The target is ClpS from cyanobacteria (Cyanophyceae), an adapter protein that delivers substrates to the ATP-dependent Clp protease. The site is a helical surface that mixes nonpolar side chains with acidic and other polar ones.

Target sequence: MSVETLERSSTVRKPAPRYRVLLHNDDYNSMEYVVQTLMQTVASLTQPQAVDIMMEAHTNGLALVITCAQEHAEFYCETLKNHGLISTMEPDE

The starting binder is a 121-residue nanobody: QVQLVETGGGSVQAGDSLTLSCAASERSLSEFPIGWYRQVPGKEREPVAALGLYSGRTNYADSVEGRFTISRDNAKNTMYLRMSSLKPEDTAVYYCAALDYDGLLNFKFYWGQGTQVTVSS

Predicted starting complex, target first:
Amino acid sequence: MSVETLERSSTVRKPAPRYRVLLHNDDYNSMEYVVQTLMQTVASLTQPQAVDIMMEAHTNGLALVITCAQEHAEFYCETLKNHGLISTMEPDE
Amino acid sequence: QVQLVETGGGSVQAGDSLTLSCAASERSLSEFPIGWYRQVPGKEREPVAALGLYSGRTNYADSVEGRFTISRDNAKNTMYLRMSSLKPEDTAVYYCAALDYDGLLNFKFYWGQGTQVTVSS
């Protein structure tokens, strides 16, 4: 048996794993602050998109911010948390 | 300004269905994220259901998911909340709301006057 598996083989290219960055509701931050922070952190978000994300978290308790490569998801999640928001990330299955 | 008027509230028995309507005037509901809130005396208003402006996705509080449906009819400039399998804990004053977010510093909710829903055992 080769010491390389198909999952580690350099001859088989698999898509990079993607992660979902999530925003959780909180009762502390204003809606304006949440929207501003989302847009400043995730440059690809437009204002209507950020408002929708904020409203989903507000109403349901949890919203998807973005699905992206792991390094970007880690940056976004950490940056949102550093700004006082509640954020997590999980593998995109 | 947008003017919002709720109708459709009333008294029903547990297990019944009821549909609330919210007619808007002066501006189109399509300009806003919209939703329904409810308030029990002595407590803060809580979100019940929302319809996103960009995504068009519906969102629900956990306590009503699977039982309530928000919708919009743009031709009538009206949004609805269809409530099924009603429980006594759904008893509240229900408000429709539109979020005006013109500029990042000027978020403002416009509210209807509210309509009472009472669910008896």

Numbering runs sequentially along each chain and follows no antibody scheme. All structures here are computer models, and every effect on binding is predicted from them rather than measured.

The first candidate is L53Y+Y54L+N59L, in the binder's CDR2 loop. The backbones of Leu53 and Tyr54 hydrogen-bond to target Asp52, Tyr54 also meets target Pro48 and Gln49, and Asn59 rests against target Glu56 and Thr59. Is this a better binder than the starting design, our baseline?

Result: No, they are predicted to be on par, and the baseline stays. The replacements keep the packing and backbone bonds, while one hydrogen bond to target Gln49 and one to Asp52 disappear. These positions seem fairly tolerant.

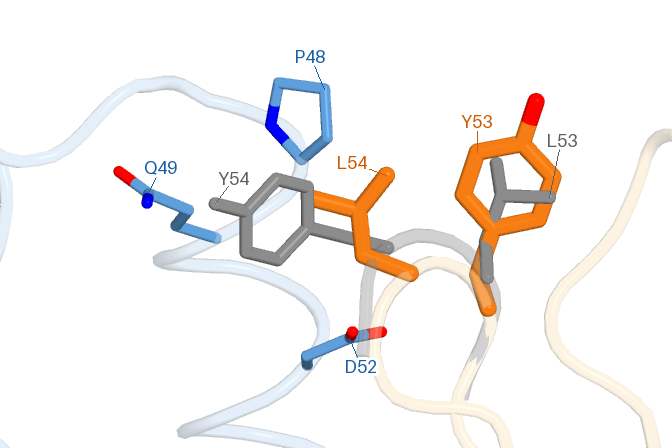
Y54L and L53Y beside target Pro48, Gln49 and Asp52, with old side chains gray, new ones orange and target residues blue. In every panel, a dashed line is a polar contact in that particular model; the discussion ignores those that don't recur across predictions.

Binder Arg57 forms a salt bridge with target Glu56, and Phe109, in CDR3, lies against target Met31. Could R57Y+F109Y give a tighter hold?

Result: No, the predicted hold is looser. Tyr57 contacts target Asp52, Met55 and Glu56, and Tyr109 stays on Met31. The salt bridge goes, as do framework contacts with target His58, and either loss may contribute.

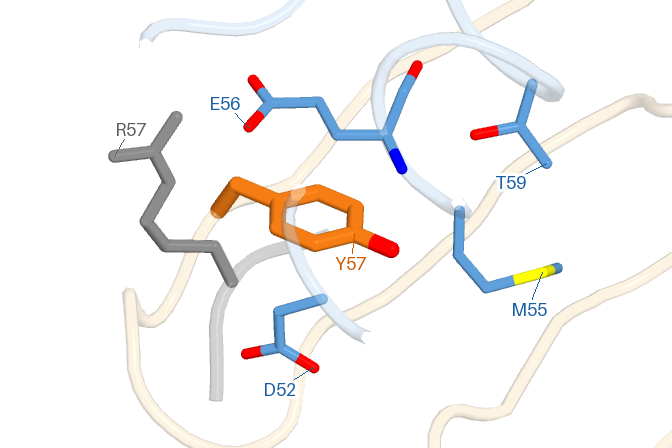
R57Y with target Asp52, Met55, Glu56 and Thr59.

Binder Leu53 reaches target Asp52 through its backbone. With L53H alone, does the nanobody hold on as well as before?

Result: Yes, and it is predicted to hold even better, so this becomes the baseline. His53 makes the same backbone bond, which leaves the gain unexplained by the contacts.

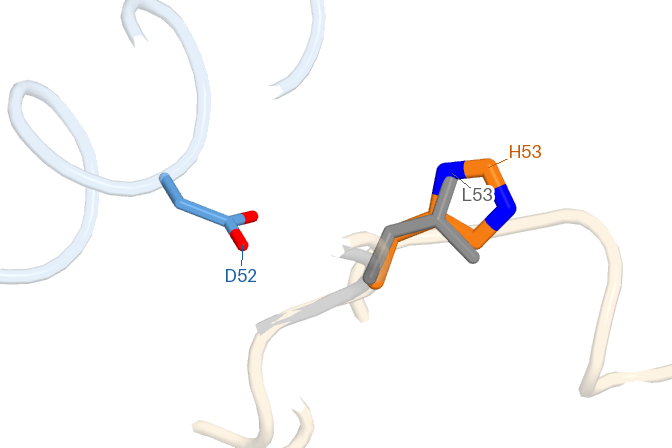
L53H next to target Asp52.

Binder Tyr54 covers target Pro48 and Gln49, while Tyr101, in CDR3, covers target Gln47 and Val51. Is Y54K+Y101P beneficial, detrimental or neutral?

Result: Strongly detrimental in the prediction. The binder cannot be placed reliably, so there are no new contacts to read. Removing two aromatic rings may cost packing, and proline may also distort CDR3.

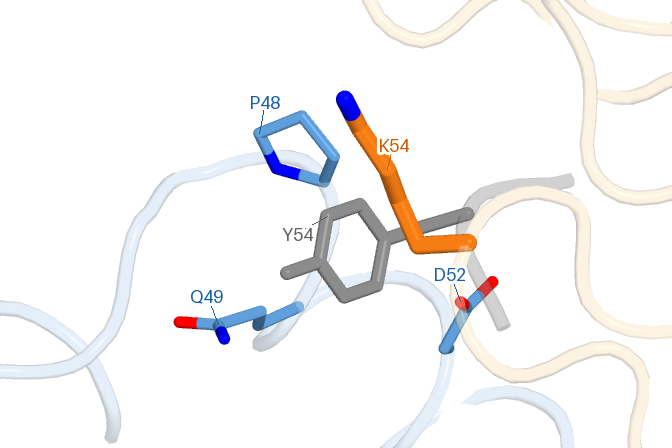
Y54K with target Pro48, Gln49 and Asp52.

Binder Ser55, in CDR2, hydrogen-bonds to target Asp52. In CDR3, Phe107 spans target Met31, Glu32, Val35, Val51 and Met54, and Phe109 shares Met31. Should we prioritize making S55D+F107L+F109Y?

Result: No, predicted binding falls sharply. Asp55 puts a negative charge beside target Asp52, Leu107 reaches only Met31 and Glu32, and Tyr109 keeps its contact. Repulsion and lost packing are both plausible causes.

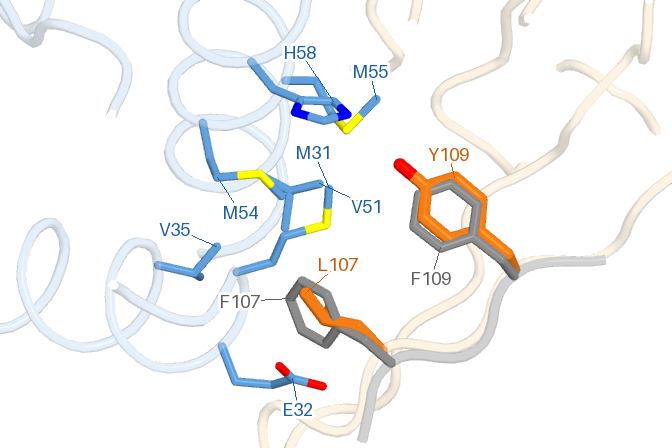
F107L and F109Y among target Met31, Glu32, Val35, Val51 and Met54.

Now take R57E+Y101Q+L105R. Binder Arg57 pairs with target Glu56, Tyr101 meets target Gln47 and Val51, and Leu105, in CDR3, leans on target Val35 and Gln36. Is this candidate the better binder?

Result: No, it is predicted to be far poorer. Gln101 hydrogen-bonds to target Gln47, but Arg105 only grazes target Glu32, and Glu57 faces the like charge of target Glu56. That repulsion probably contributes, though the substitutions cannot be separated.

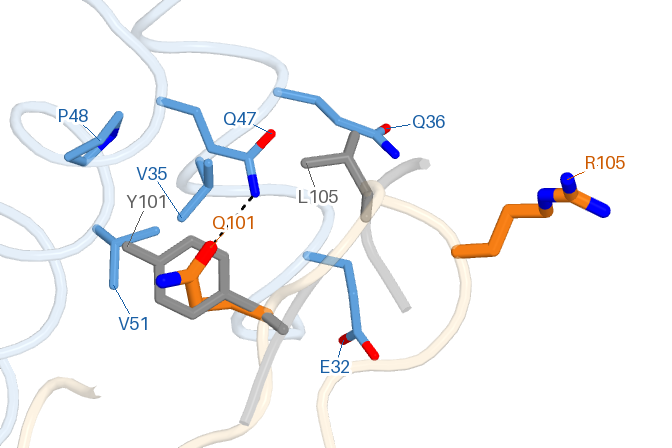
Y101Q and L105R near target Glu32, Val35, Gln36, Gln47 and Val51.

Suppose binder Arg57, the partner of target Glu56, becomes uncharged. Could R57Q tighten the hold?

Result: No, the modelled hold stays similar, and the baseline keeps arginine. Gln57 hydrogen-bonds to target Glu56, suggesting that a neutral polar partner can stand in for the salt bridge.

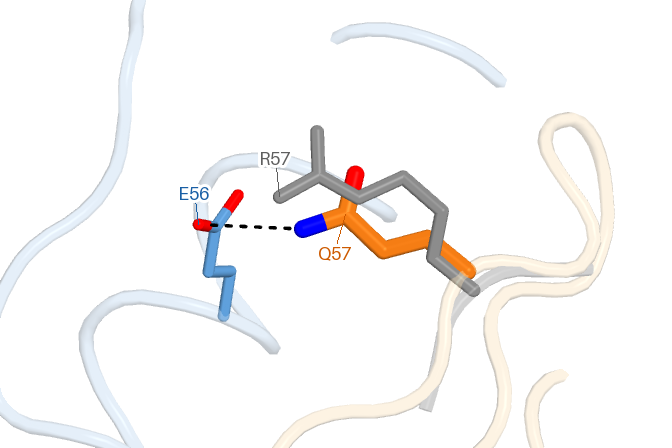
R57Q opposite target Glu56.

Binder Gly52, in CDR2, makes only slight contact with target Asp52, and Leu99, in CDR3, sits against target Met55. Does G52K+L99Y hold on as well as the baseline?

Result: No, it is expected to hold far less well. No trustworthy arrangement of the complex emerges. Both side chains grow, so crowding is possible, but there are no contacts to confirm it.

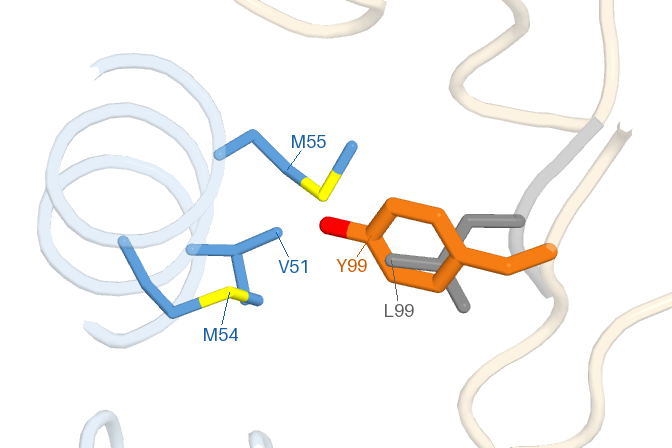
L99Y with target Val51, Met54 and Met55.

Return to binder Tyr54, with its ring on target Pro48 and Gln49 and its backbone bonded to target Asp52. Which label fits Y54W: beneficial, detrimental or neutral?

Result: Neutral, by prediction, so tyrosine stays. Trp54 makes the same contacts, and its larger ring apparently finds nothing more to grip.

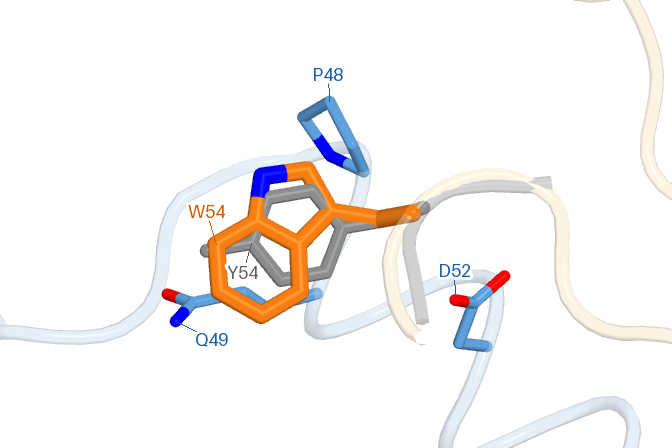
Y54W beside target Pro48, Gln49 and Asp52.

Binder Gly52 just brushes target Asp52, and Asn106, in CDR3, has no consistent partner. Does G52L+N106S deserve priority?

Result: Yes, predicted binding rises, and both substitutions join L53H in the baseline. Leu52 packs against target Asp52 and Met55, and Ser106 hydrogen-bonds to target Glu32. Binder Tyr54 and Tyr101 also gain packing, although Leu105 leaves target Val35. Filling the space beside the former glycine may help, as may the new bond.

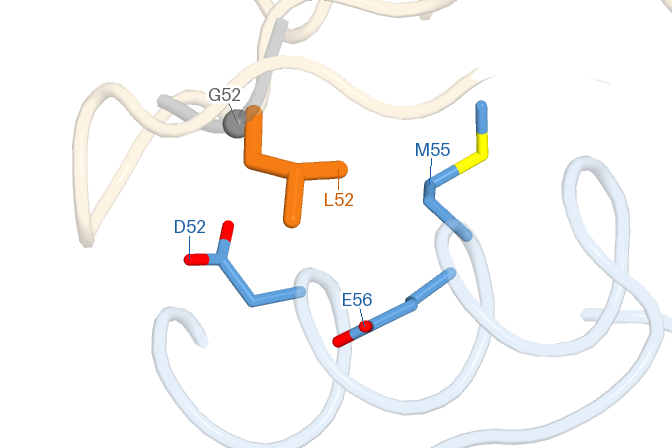
G52L with target Asp52, Met55 and Glu56.

Binder Leu52 now lies on target Asp52 and Met55, while Asp102 and Gly103, in CDR3, skim target Gln47. Is L52M+D102E+G103T a better binder?

Result: No, it is computed to be much poorer. Met52 keeps the same partners, but Glu102 and Thr103 make no lasting contact, and binder Tyr54 loses its packing on target Asp52. These small changes hardly explain the drop; perhaps the loop needs the flexibility of Gly103.

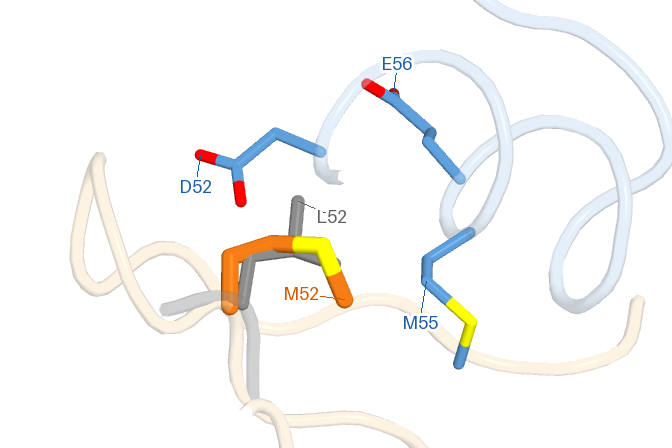
L52M near target Asp52, Met55 and Glu56.

Binder Phe107 touches target Met31, Glu32, Val35 and Val51, and its backbone bonds to Glu32. Could F107I alone give a tighter hold?

Result: No, the predicted hold is far looser. Ile107 keeps target Met31, Glu32 and the backbone bond but misses both valines. The shorter, branched side chain probably leaves this nonpolar patch poorly covered.

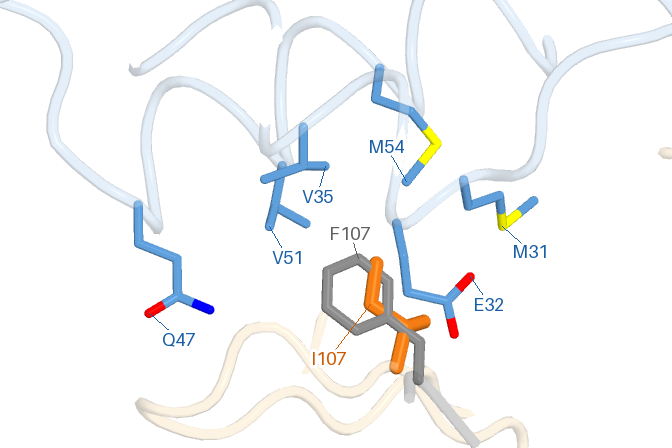
F107I among target Met31, Glu32, Val35 and Val51.

Next comes P33T+L105G+F107I. Binder Pro33, in CDR1, lightly touches target Val51 and Met55, Leu105 grazes target Glu32, and Phe107 covers the patch just described. Does this candidate hold on as well as the baseline?

Result: Yes, and even better in the prediction, so all three substitutions are carried forward. Thr33 packs against target Met55, Gly105 brushes target Glu32 and Gln47, and Ile107 again misses the valines. Since F107I alone is harmful, one or both companions evidently change the balance. Glycine may let CDR3 settle differently, or threonine may supply useful packing.

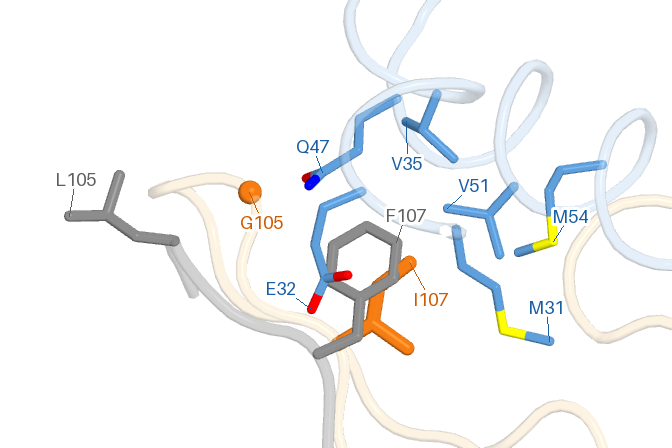
F107I and L105G with target Met31, Glu32, Val35, Gln47 and Val51.

In this baseline, binder Thr33 meets target Met55, Ser106 only grazes target Glu32, and Ile107 contacts target Met31 and Glu32. Would you call T33N+S106T+I107F beneficial, detrimental or neutral?

Result: Detrimental, by a large predicted margin. Asn33 and Thr106 keep similar contacts, and Phe107 reaches target Val35, Val51 and Met54. Yet binder Tyr101 loses target Pro48, and Asp102 loses a backbone bond to target Gln47. The loop may have shifted, so more contacts at one position need not improve the whole interface.

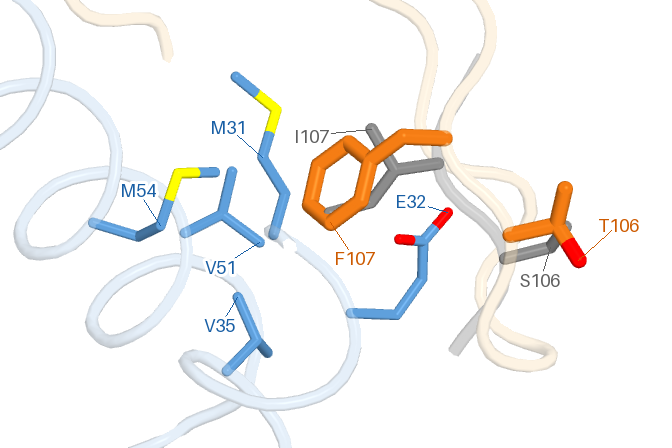
I107F and S106T near target Met31, Glu32, Val35, Val51 and Met54.

Binder Ser55 bonds to target Asp52 through both its backbone and its hydroxyl. Should S55I be a priority?

Result: No, expected binding falls. Ile55 packs against target Gln49, Asp52 and Ile53, but both hydrogen bonds vanish, along with framework contacts to target His58. New contacts here and elsewhere seem unable to compensate, plausibly because a carboxylate is better served by hydrogen-bond donors.

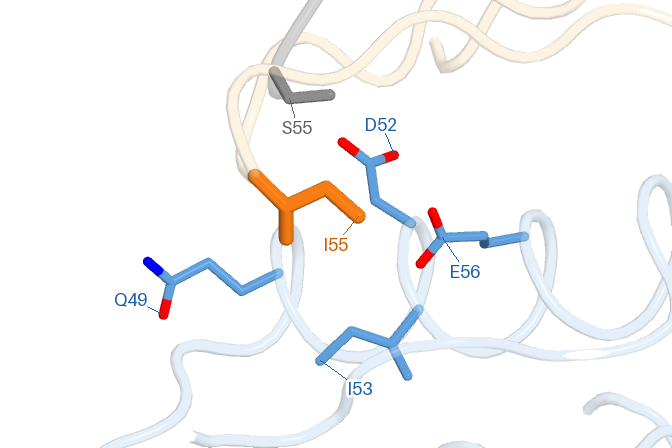
S55I with target Gln49, Asp52, Ile53 and Glu56.

Binder Thr33 rests on target Met55, the His53 backbone bonds to target Asp52, and Gly103 skims target Gln47. Is T33Y+H53W+G103A a better binder than the baseline?

Result: No, it is predicted to be far poorer. Tyr33 keeps target Met55 and Trp53 adds target Pro48 and Val51, while Ala103 has no stable contact. Meanwhile binder Ala50, Leu52 and Ser55 lose contacts with target Thr59, Met55 and Asp52, respectively. The bulky rings may displace CDR2, and replacing Gly103 may again matter.

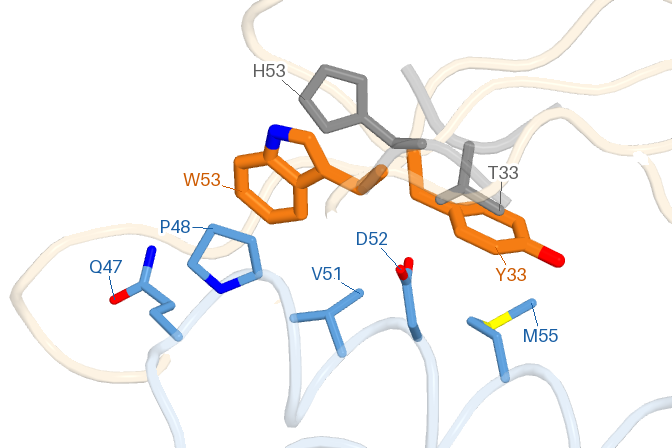
H53W and T33Y beside target Gln47, Pro48, Val51, Asp52 and Met55.

The best design overall is therefore P33T+G52L+L53H+L105G+N106S+F107I. It is predicted to bind far better than the start, and its interface is modelled with confidence.

Final sequence: QVQLVETGGGSVQAGDSLTLSCAASERSLSEFTIGWYRQVPGKEREPVAALLHYSGRTNYADSVEGRFTISRDNAKNTMYLRMSSLKPEDTAVYYCAALDYDGLGSIKFYWGQGTQVTVSS

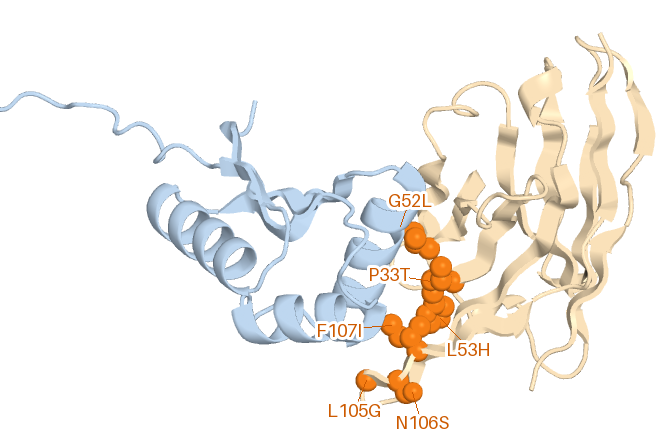
The whole final complex, with the target pale blue, the binder pale orange and side chains that differ from the start as orange spheres.

So what does this target want? Around target Asp52, the predictions favor hydrogen bonds from the backbone of binder residues 53 to 55 and from the Ser55 hydroxyl. Histidine is preferred to leucine at binder position 53, tyrosine or tryptophan serves at 54, and arginine or glutamine at 57 suits target Glu56. Binder Thr33, Leu52 and Leu99 surround target Met55 with modestly sized side chains, while binder Tyr37, Pro47 and Ala50 cover target His58 and Thr59.

In CDR3, the favored design sets Tyr101 against target Gln47, Pro48 and Val51, and nonpolar residues 107 and 109 against target Met31. It retains Gly103 and has a small serine at 106. Ile107 is favored only in the company of Thr33 and Gly105, so those three are best kept together.

The predictions argue against isoleucine at binder position 55 and against shrinking Phe107 on its own. With less certainty, because the evidence comes from combined substitutions, they also disfavor acidic side chains facing target Asp52 or Glu56, proline at binder position 101, replacement of Gly103, and bulky rings crowded around target Met55.